# Mutations in an antibody Fv against a phage tail assembly protein

The antibody Fv covered a largely helical surface of a phage tail assembly protein from Rhizobium leguminosarum, where hydrophobic side chains lay among charged and polar ones. All structures described here were predicted, and the binding outcomes were computed from them rather than measured.

Target sequence: MITYQLSKPVEHGGHTYQNLSFRAPETGDLIAAEQFKGQISQTVAMLAMMSDVPLPAFKRVPLRELYQIMELTKDFLGNALATTGD

Starting design: VH: QVQLVQSGAEVKKPGASVKVSCKASGYDFKYDFIHWVRQAPGQGLEWMGTINVLLDLTNYAQKFQGRVSMTRDTSTSTVYMELSSLRYEDTAVYYCARSGLYQDDDGDVDANDALDYWGQGTLVTVSS VL: QSVLTQPASVSGSPGQSITISCTGTSSDVGDLDGVSWYQQHPGKAPKLMIYEVSERASGVSSRFSGSKSGNTASLTISGLQAEDEADYYCFSWLKGNRAVFGGGTKLTVL

Backbone model:
């Protein structure tokens, strides 16, 4: 479990997201991510699912903080994406 | 300003290898995917593969599996493509191109899985 | 050659509209939701024009538009100008995290 606190909360659908928790990805996450066309789109979708944040809300995370999240989660992402690469 | 600058033209013999560099400047390329695309004289564009710079993970077109290697050096903001066991038909211009994340005017992060910036190209000639 | 089929050439007169097609010929191509289009003038690197079917890249004239129907994507150039004379390529992701270009279309402005 990797945690990250957003500098400002993100509001979506009556919910507030600020303290994010990223679990290790599961096979179901990989399957769901395949619906997205392109490797970058799949990565963003994976992070949203790993944190249980709706994708529209996750996309409101400032880009600089998204880069920090990617750094923190890169071992999770590397393991998951390596198993999907054929 | 985003810029991808490639190494200069090369002449190689059949059976040799070539290593082309692609240096990023004007931004932090660590979060990019860098693609390699080649174009033989008078022919179309051919996708060779991509490297996820952050994760050091590669995906190659099946045609090039076993002959292509893509690596990166984050300290110099440079990606390399090496093609081995060169043949005459490998004569082509080799391009690097990037795809990555951006943030739109509404503040939403979007993925740009397209190839939005391209290097100038590197001519590799395989001849005896 | 490619699982994305484009006409080899198209032509038009200045001021006309023309359309270049890009048709998926394999189940590996999917529905073309991520298709992008590139313009290449002779001796130059390709330039991104349209991404995600219909989104114009920064600095690209509104004369360029993209669409799709079924397994065919289309690039439309309205108000054709001499500088539009170039080669045009579609690009799409395949299943299994691979990608492909169409065979290319030479646009001639007469």
């Amino acid at each position: 479990m990797i945690t990250y606190q957003l500098s400002k909360p993100v509001e979506h659908g009556g919910h507030t997201y600020q303290n994010l928790s990223f679990r290790a990805p599961e096979t179901g996450d990989l399957i769901a991510a395949e619906q997205f066309k392109g490797q970058i789109s799949q990565t963003v979708a994976m992070l949203a699912m790993m944190s249980d944040v709706p994708l529209p809300a996750f996309k409101r995370v400032p880009l600089r903080e998204l880069y920090q999240i990617m750094e923190l989660t890169k071992d999770f992402l590397g393991n998951a994406l390596a198993t999907t690469g054929d | 300003q985003v810029q991808l600058v490639q190494s200069g033209a090369e002449v190689k013999k059949p059976g040799a290898s070539v290593k082309v560099s692609c240096k990023a400047s004007g931004y932090d390329f660590k979060y990019d995917f860098i693609h390699w695309v080649r174009q033989a004289p008078g022919q179309g564009l051919e996708w060779m593969g991509t490297i996820n710079v952050l994760l050091d993970l590669t995906n190659y077109a099946q045609k090039f599996q076993g002959r292509v290697s893509m690596t990166r050096d984050t300290s110099t903001s440079t990606v390399y493509m090496e093609l081995s066991s060169l043949r005459y038909e490998d004569t082509a211009v080799y391009y690097c191109a990037r795809s990555g994340l951006y943030q739109d005017d509404d503040g939403d992060v979007d993925a740009n899985d397209a190839l939005d910036y391209w290097g100038q190209g590197t001519l590799v000639t395989v001849s005896s | 050659q490619s699982v994305l089929t484009q006409p080899a050439s198209v032509s038009g007169s200045p001021g006309q509209s023309i359309t270049i097609s890009c048709t998926g010929t394999s189940s590996d191509v999917g529905d073309l939701d991520g298709v992008s289009w590139y313009q290449q003038h002779p001796g130059k690197a390709p330039k991104l024009m349209i991404y995600e079917v219909s989104e114009r890249a920064s600095g690209v004239s509104s004369r360029f538009s993209g669409s799709k129907s079924g397994n065919t994507a289309s690039l439309t150039i309205s108000g054709l100008q001499a500088e539009d004379e170039a080669d045009y390529y579609c690009f799409s992701w395949l299943k299994g995290n691979r990608a492909v270009f169409g065979g290319g279309t030479k646009l001639t402005v007469l």

Binder residues are marked HC (heavy chain) or LC (light chain) and numbered sequentially along each chain, not by an antibody scheme. Initially, CDR-H3 reached target Gly38 to Ser41 and Lys59 to Tyr67, while CDR-H2 lay along target Met70 to Ala82. CDR-H1 met target Gln39, Ile40, Tyr67 and Glu71, and CDR-L3 covered target Lys37 to Gln39.

(1) HC tyrosine 31, which rested against target Tyr67 and Glu71 from CDR-H1, was mutated to alanine. The complex was predicted to be less stable, so the starting design remained the running best. The mutant could not be placed reliably, leaving the loss of ring contacts a plausible but unconfirmed cause.

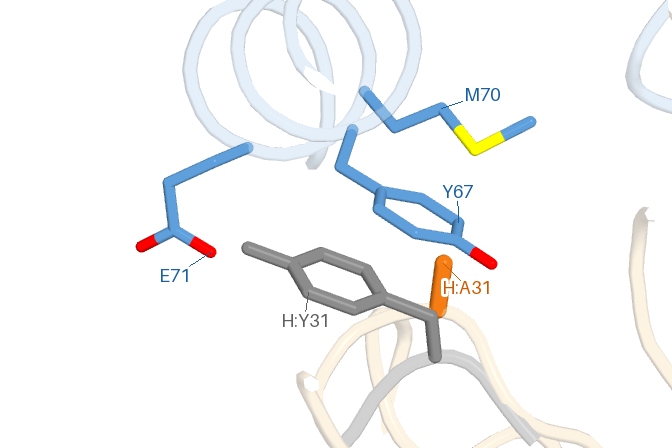
HC tyrosine 31 to alanine, with the old side chain gray, the new one orange, and target Tyr67, Met70 and Glu71 blue. Only one of the repeated predictions is pictured each time, with dashes for its possible hydrogen bonds; the text goes by what most predictions agree on, which may be fewer bonds.

(2) HC leucine 54 in CDR-H2, touching target Met70 and Lys74, became phenylalanine. Per the model, this probably boosted affinity greatly, and the mutant became the running best. The ring kept both contacts and added target Glu71, suggesting fuller coverage of the helix. Elsewhere, HC Tyr31 reached target Met70 and HC Asp108 formed a salt bridge with target Arg60, while HC Leu55 and HC Leu57 lost target Lys74 and Gly78, respectively.

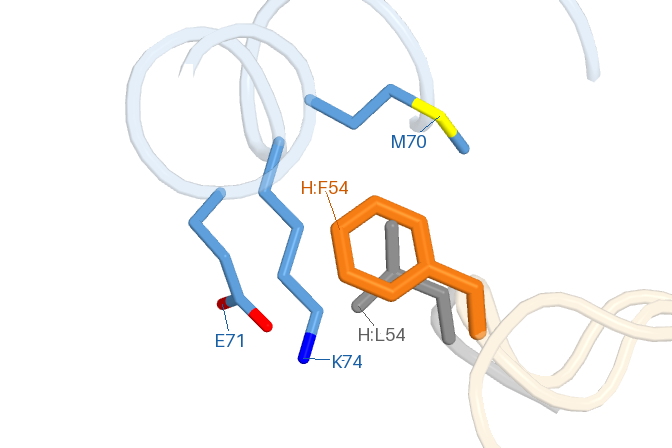
HC leucine 54 to phenylalanine, beside target Met70, Glu71 and Lys74.

(3) HC leucine 101 in CDR-H3, seated among target Ile40, Leu63, Leu66 and Tyr67, was changed to phenylalanine. This binder was predicted to grip the target better, and the mutation was carried forward. The ring additionally reached target Thr43, Val44 and Met70, apparently filling a mostly hydrophobic pocket between helices more completely.

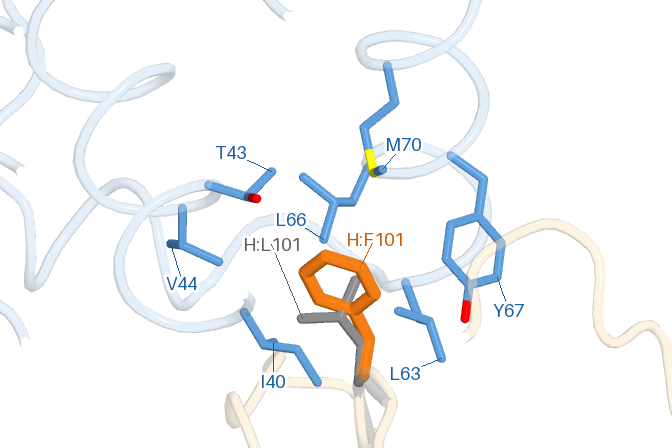
HC leucine 101 to phenylalanine, among target Ile40, Thr43, Val44, Leu63, Leu66, Tyr67 and Met70.

(4) HC aspartate 113 in CDR-H3 was mutated to tyrosine. The aspartate had touched target Gly38 and Ile40 and hydrogen-bonded to target Ser41 and the backbone of target Gln39 to Ser41. The modelled complex was less stable, and the mutation was dropped. Tyrosine touched target Lys37 and still bonded to target Ser41, but lost the backbone bonds, which probably required a compact carboxylate at the start of the helix. New hydrogen bonds elsewhere did not compensate.

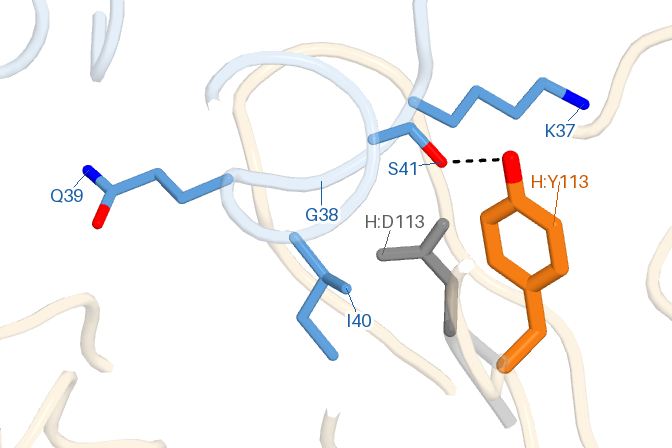
HC aspartate 113 to tyrosine, beside target Lys37 to Ser41.

(5) HC phenylalanine 101, in the pocket between target Ile40 and Tyr67, became tryptophan. According to the model, this probably lowered affinity, so phenylalanine stayed. Tryptophan touched the same residues, so the contacts alone gave no explanation, although its larger ring may have fitted less comfortably.

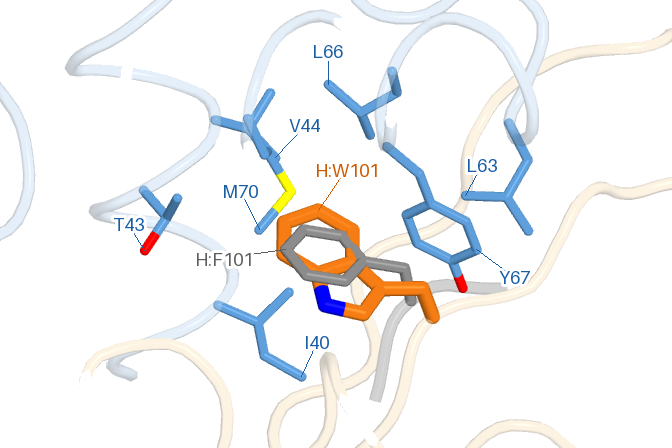
HC phenylalanine 101 to tryptophan, among target residues including Ile40, Leu63 and Tyr67.

(6) The same pocket residue, HC phenylalanine 101, was changed to proline. This binder was expected to grip the target worse and was set aside. Proline retained only target Ile40, Leu63 and Tyr67, presumably leaving the pocket underfilled and perhaps constraining the loop.

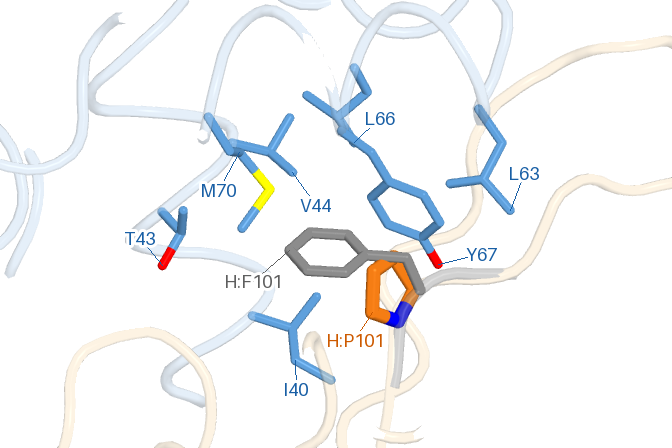
HC phenylalanine 101 to proline, among target residues including Ile40, Val44 and Met70.

(7) HC aspartate 108 in CDR-H3, which in the running best only grazed target Lys59 and Arg60, became serine. The complex was predicted to be about as stable as before, and aspartate was retained. Serine hydrogen-bonded to target Arg60, possibly exchanging one modest polar interaction for another.

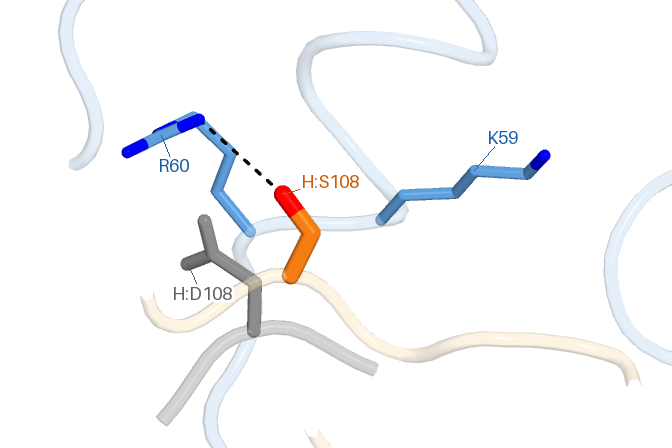
HC aspartate 108 to serine, near target Lys59 and Arg60.

(8) HC asparagine 59 in CDR-H2, hydrogen-bonded to target Gln39, was mutated to aspartate. Computed affinity was essentially unaltered, and the running best stood. The similarly shaped aspartate kept the bond, and its charge seemed to matter little.

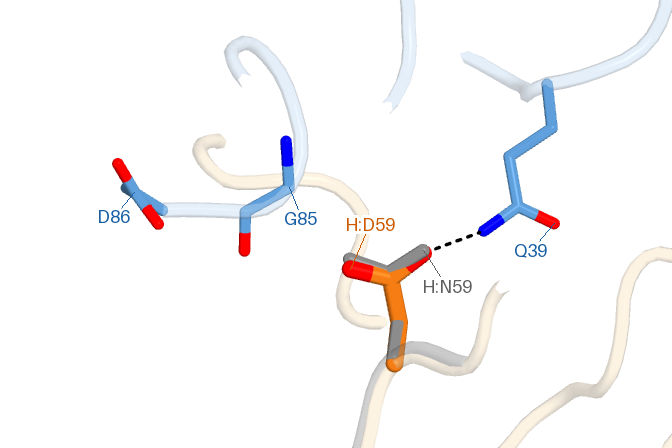
HC asparagine 59 to aspartate, near target Gln39, Gly85 and Asp86.

(9) HC serine 99 in CDR-H3, in marginal contact with target Ile40, became glycine. With this mutation, the modelled binder gripped the target worse, so serine was kept. The marginal contact persisted, but HC Asn59 lost its hydrogen bond to target Gln39. Glycine may have acted indirectly by loosening the base of the loop.

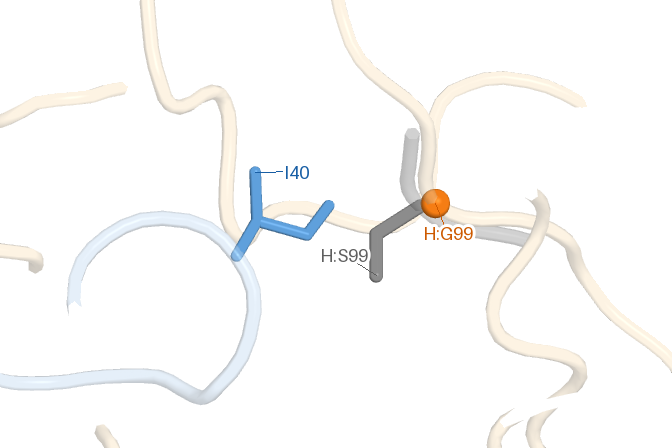
HC serine 99 to glycine, near target Ile40.

(10) LC lysine 95 in CDR-L3, which brushed target Lys37, was changed to arginine. Predicted stability stayed about the same, and the mutation was not adopted. Although LC Asn97 gained contact with target Gly85, arginine remained just as peripheral, consistent with a conservative exchange at the rim.

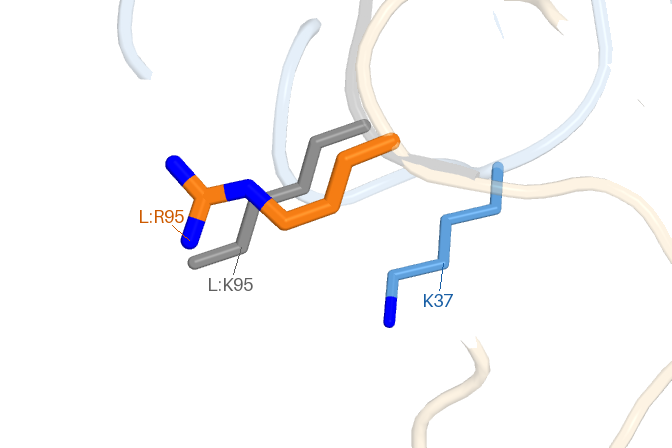
LC lysine 95 to arginine, near target Lys37.

(11) HC glycine 107 in CDR-H3, which had no persistent contact with the target, became proline. The model indicated that this probably lowered affinity, and glycine stayed. Proline made no lasting contact either, so the cause may have lain in its restricted backbone geometry.

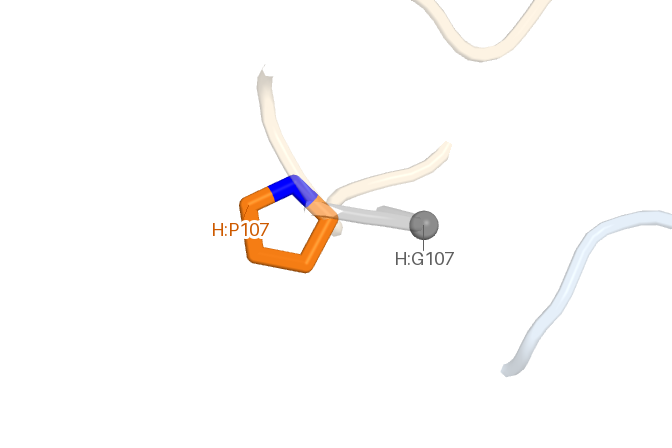
HC glycine 107 to proline, with no target residue close enough to be drawn.

(12) HC threonine 50 in CDR-H2, lightly touching target Gln39, was mutated to glycine. This binder was predicted to grip the target better and became the running best. Glycine itself made no consistent contact, but HC Asn52 replaced HC Asn59 in bonding to target Gln39. HC Asp113 also reached target Lys37, and LC Asn97 shifted its packing from target Gln39 to Gly85. Removing the side chain may have let these neighbours settle more favourably.

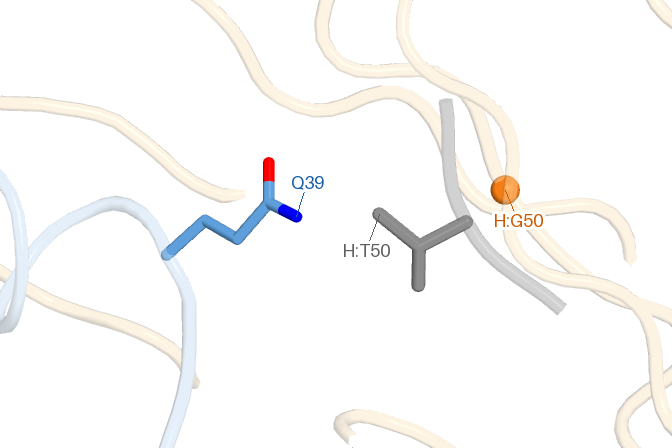
HC threonine 50 to glycine, near target Gln39.

(13) HC tyrosine 31, by now lying against target Tyr67, Met70 and Glu71 and hydrogen-bonded to the last, became valine. The computed complex was far less stable, and tyrosine was retained. Valine kept target Tyr67 and Met70 but lost Glu71 entirely. Together with the alanine mutant, this suggested that the site rewarded tyrosine's reach and hydrogen bonding.

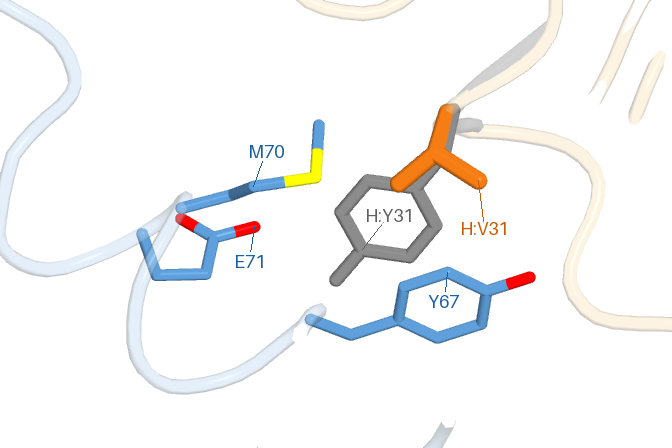
HC tyrosine 31 to valine, beside target Tyr67, Met70 and Glu71.

(14) LC glycine 96 in CDR-L3, which skimmed target Thr84 and Gly85, was changed to tryptophan. Per the model, this probably did not alter affinity, and the running best stood. The ring made only the same faint contacts, apparently finding no pocket, while HC Asp113 lost touch with target Lys37.

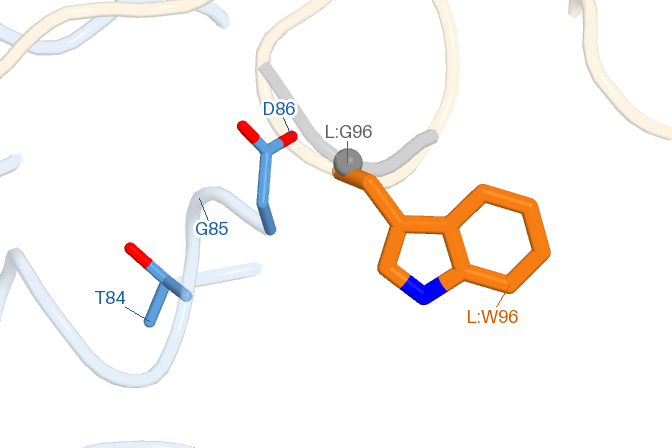
LC glycine 96 to tryptophan, near target Thr84, Gly85 and Asp86.

(15) HC phenylalanine 33 in CDR-H1, resting on target Gln39 and Ile40, became isoleucine. This binder was expected to grip the target about equally well and was not carried forward. Isoleucine preserved both contacts, suggesting that an aliphatic side chain sufficed here, although HC Asp108 lost its salt bridge with target Arg60.

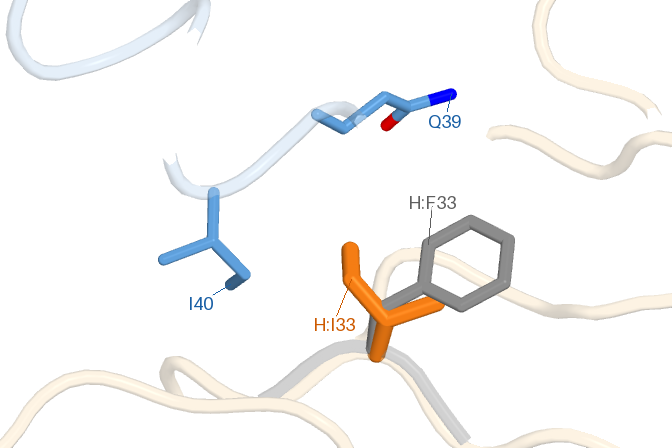
HC phenylalanine 33 to isoleucine, beside target Gln39 and Ile40.

(16) HC glycine 107, now just within reach of target Lys59 and Arg60, was mutated to arginine. The modelled complex was about as stable as before, so glycine remained. Arginine found no regular partner, and HC Val109 lost contact with target Leu66. Tolerance of so large a residue suggested that proline's earlier penalty arose from rigidity rather than bulk.

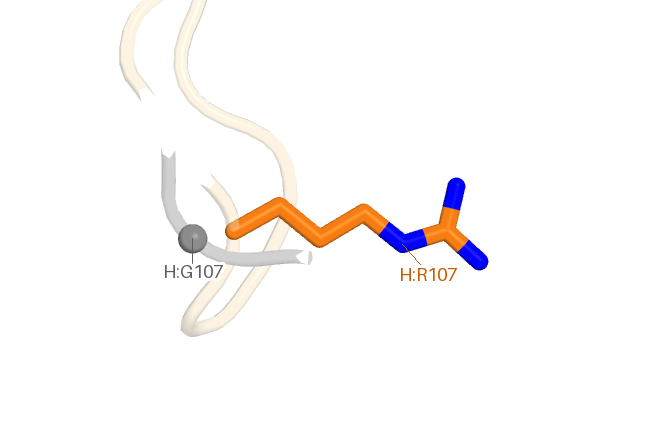
HC glycine 107 to arginine, with no target residue near enough to be shown.

(17) HC phenylalanine 54, covering target Met70, Glu71 and Lys74, became valine. Predicted affinity fell sharply, and phenylalanine was kept. Valine scarcely reached those residues, and neither renewed contact between HC Leu55 and target Lys74 nor separation of that lysine from the like-charged HC Arg72 compensated. Valine, like leucine, was probably too small to cover this patch fully.

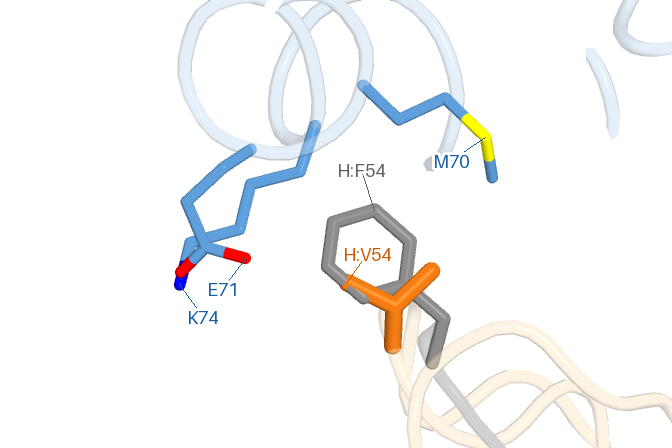
HC phenylalanine 54 to valine, beside target Met70, Glu71 and Lys74.

The best design overall combined HC threonine 50 to glycine, HC leucine 54 to phenylalanine and HC leucine 101 to phenylalanine. It was predicted to bind far better than the starting design, with a confidently modelled interface.

Final design: VH: QVQLVQSGAEVKKPGASVKVSCKASGYDFKYDFIHWVRQAPGQGLEWMGGINVFLDLTNYAQKFQGRVSMTRDTSTSTVYMELSSLRYEDTAVYYCARSGFYQDDDGDVDANDALDYWGQGTLVTVSS VL: QSVLTQPASVSGSPGQSITISCTGTSSDVGDLDGVSWYQQHPGKAPKLMIYEVSERASGVSSRFSGSKSGNTASLTISGLQAEDEADYYCFSWLKGNRAVFGGGTKLTVL

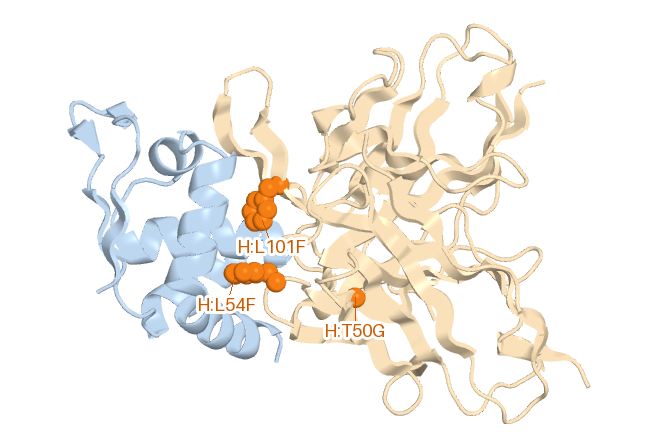
The final complex, with the target pale blue, the binder pale orange and the side chains that differ from the start as orange spheres.

The predictions favoured aromatic side chains against the target's helices: phenylalanine at HC 101 in the hydrophobic pocket, phenylalanine at HC 54 across target Met70, Glu71 and Lys74, and tyrosine at HC 31 reaching target Glu71. Around target Gln39 to Ser41, they favoured aspartate at HC 113 for its backbone hydrogen bonds, with glycine at HC 50 and serine at HC 99 nearby. They disfavoured smaller side chains at HC 31 and HC 54, tryptophan or proline at HC 101, tyrosine at HC 113, glycine at HC 99 and proline at HC 107. The other changes of charge or bulk at the rim brought no predicted gain.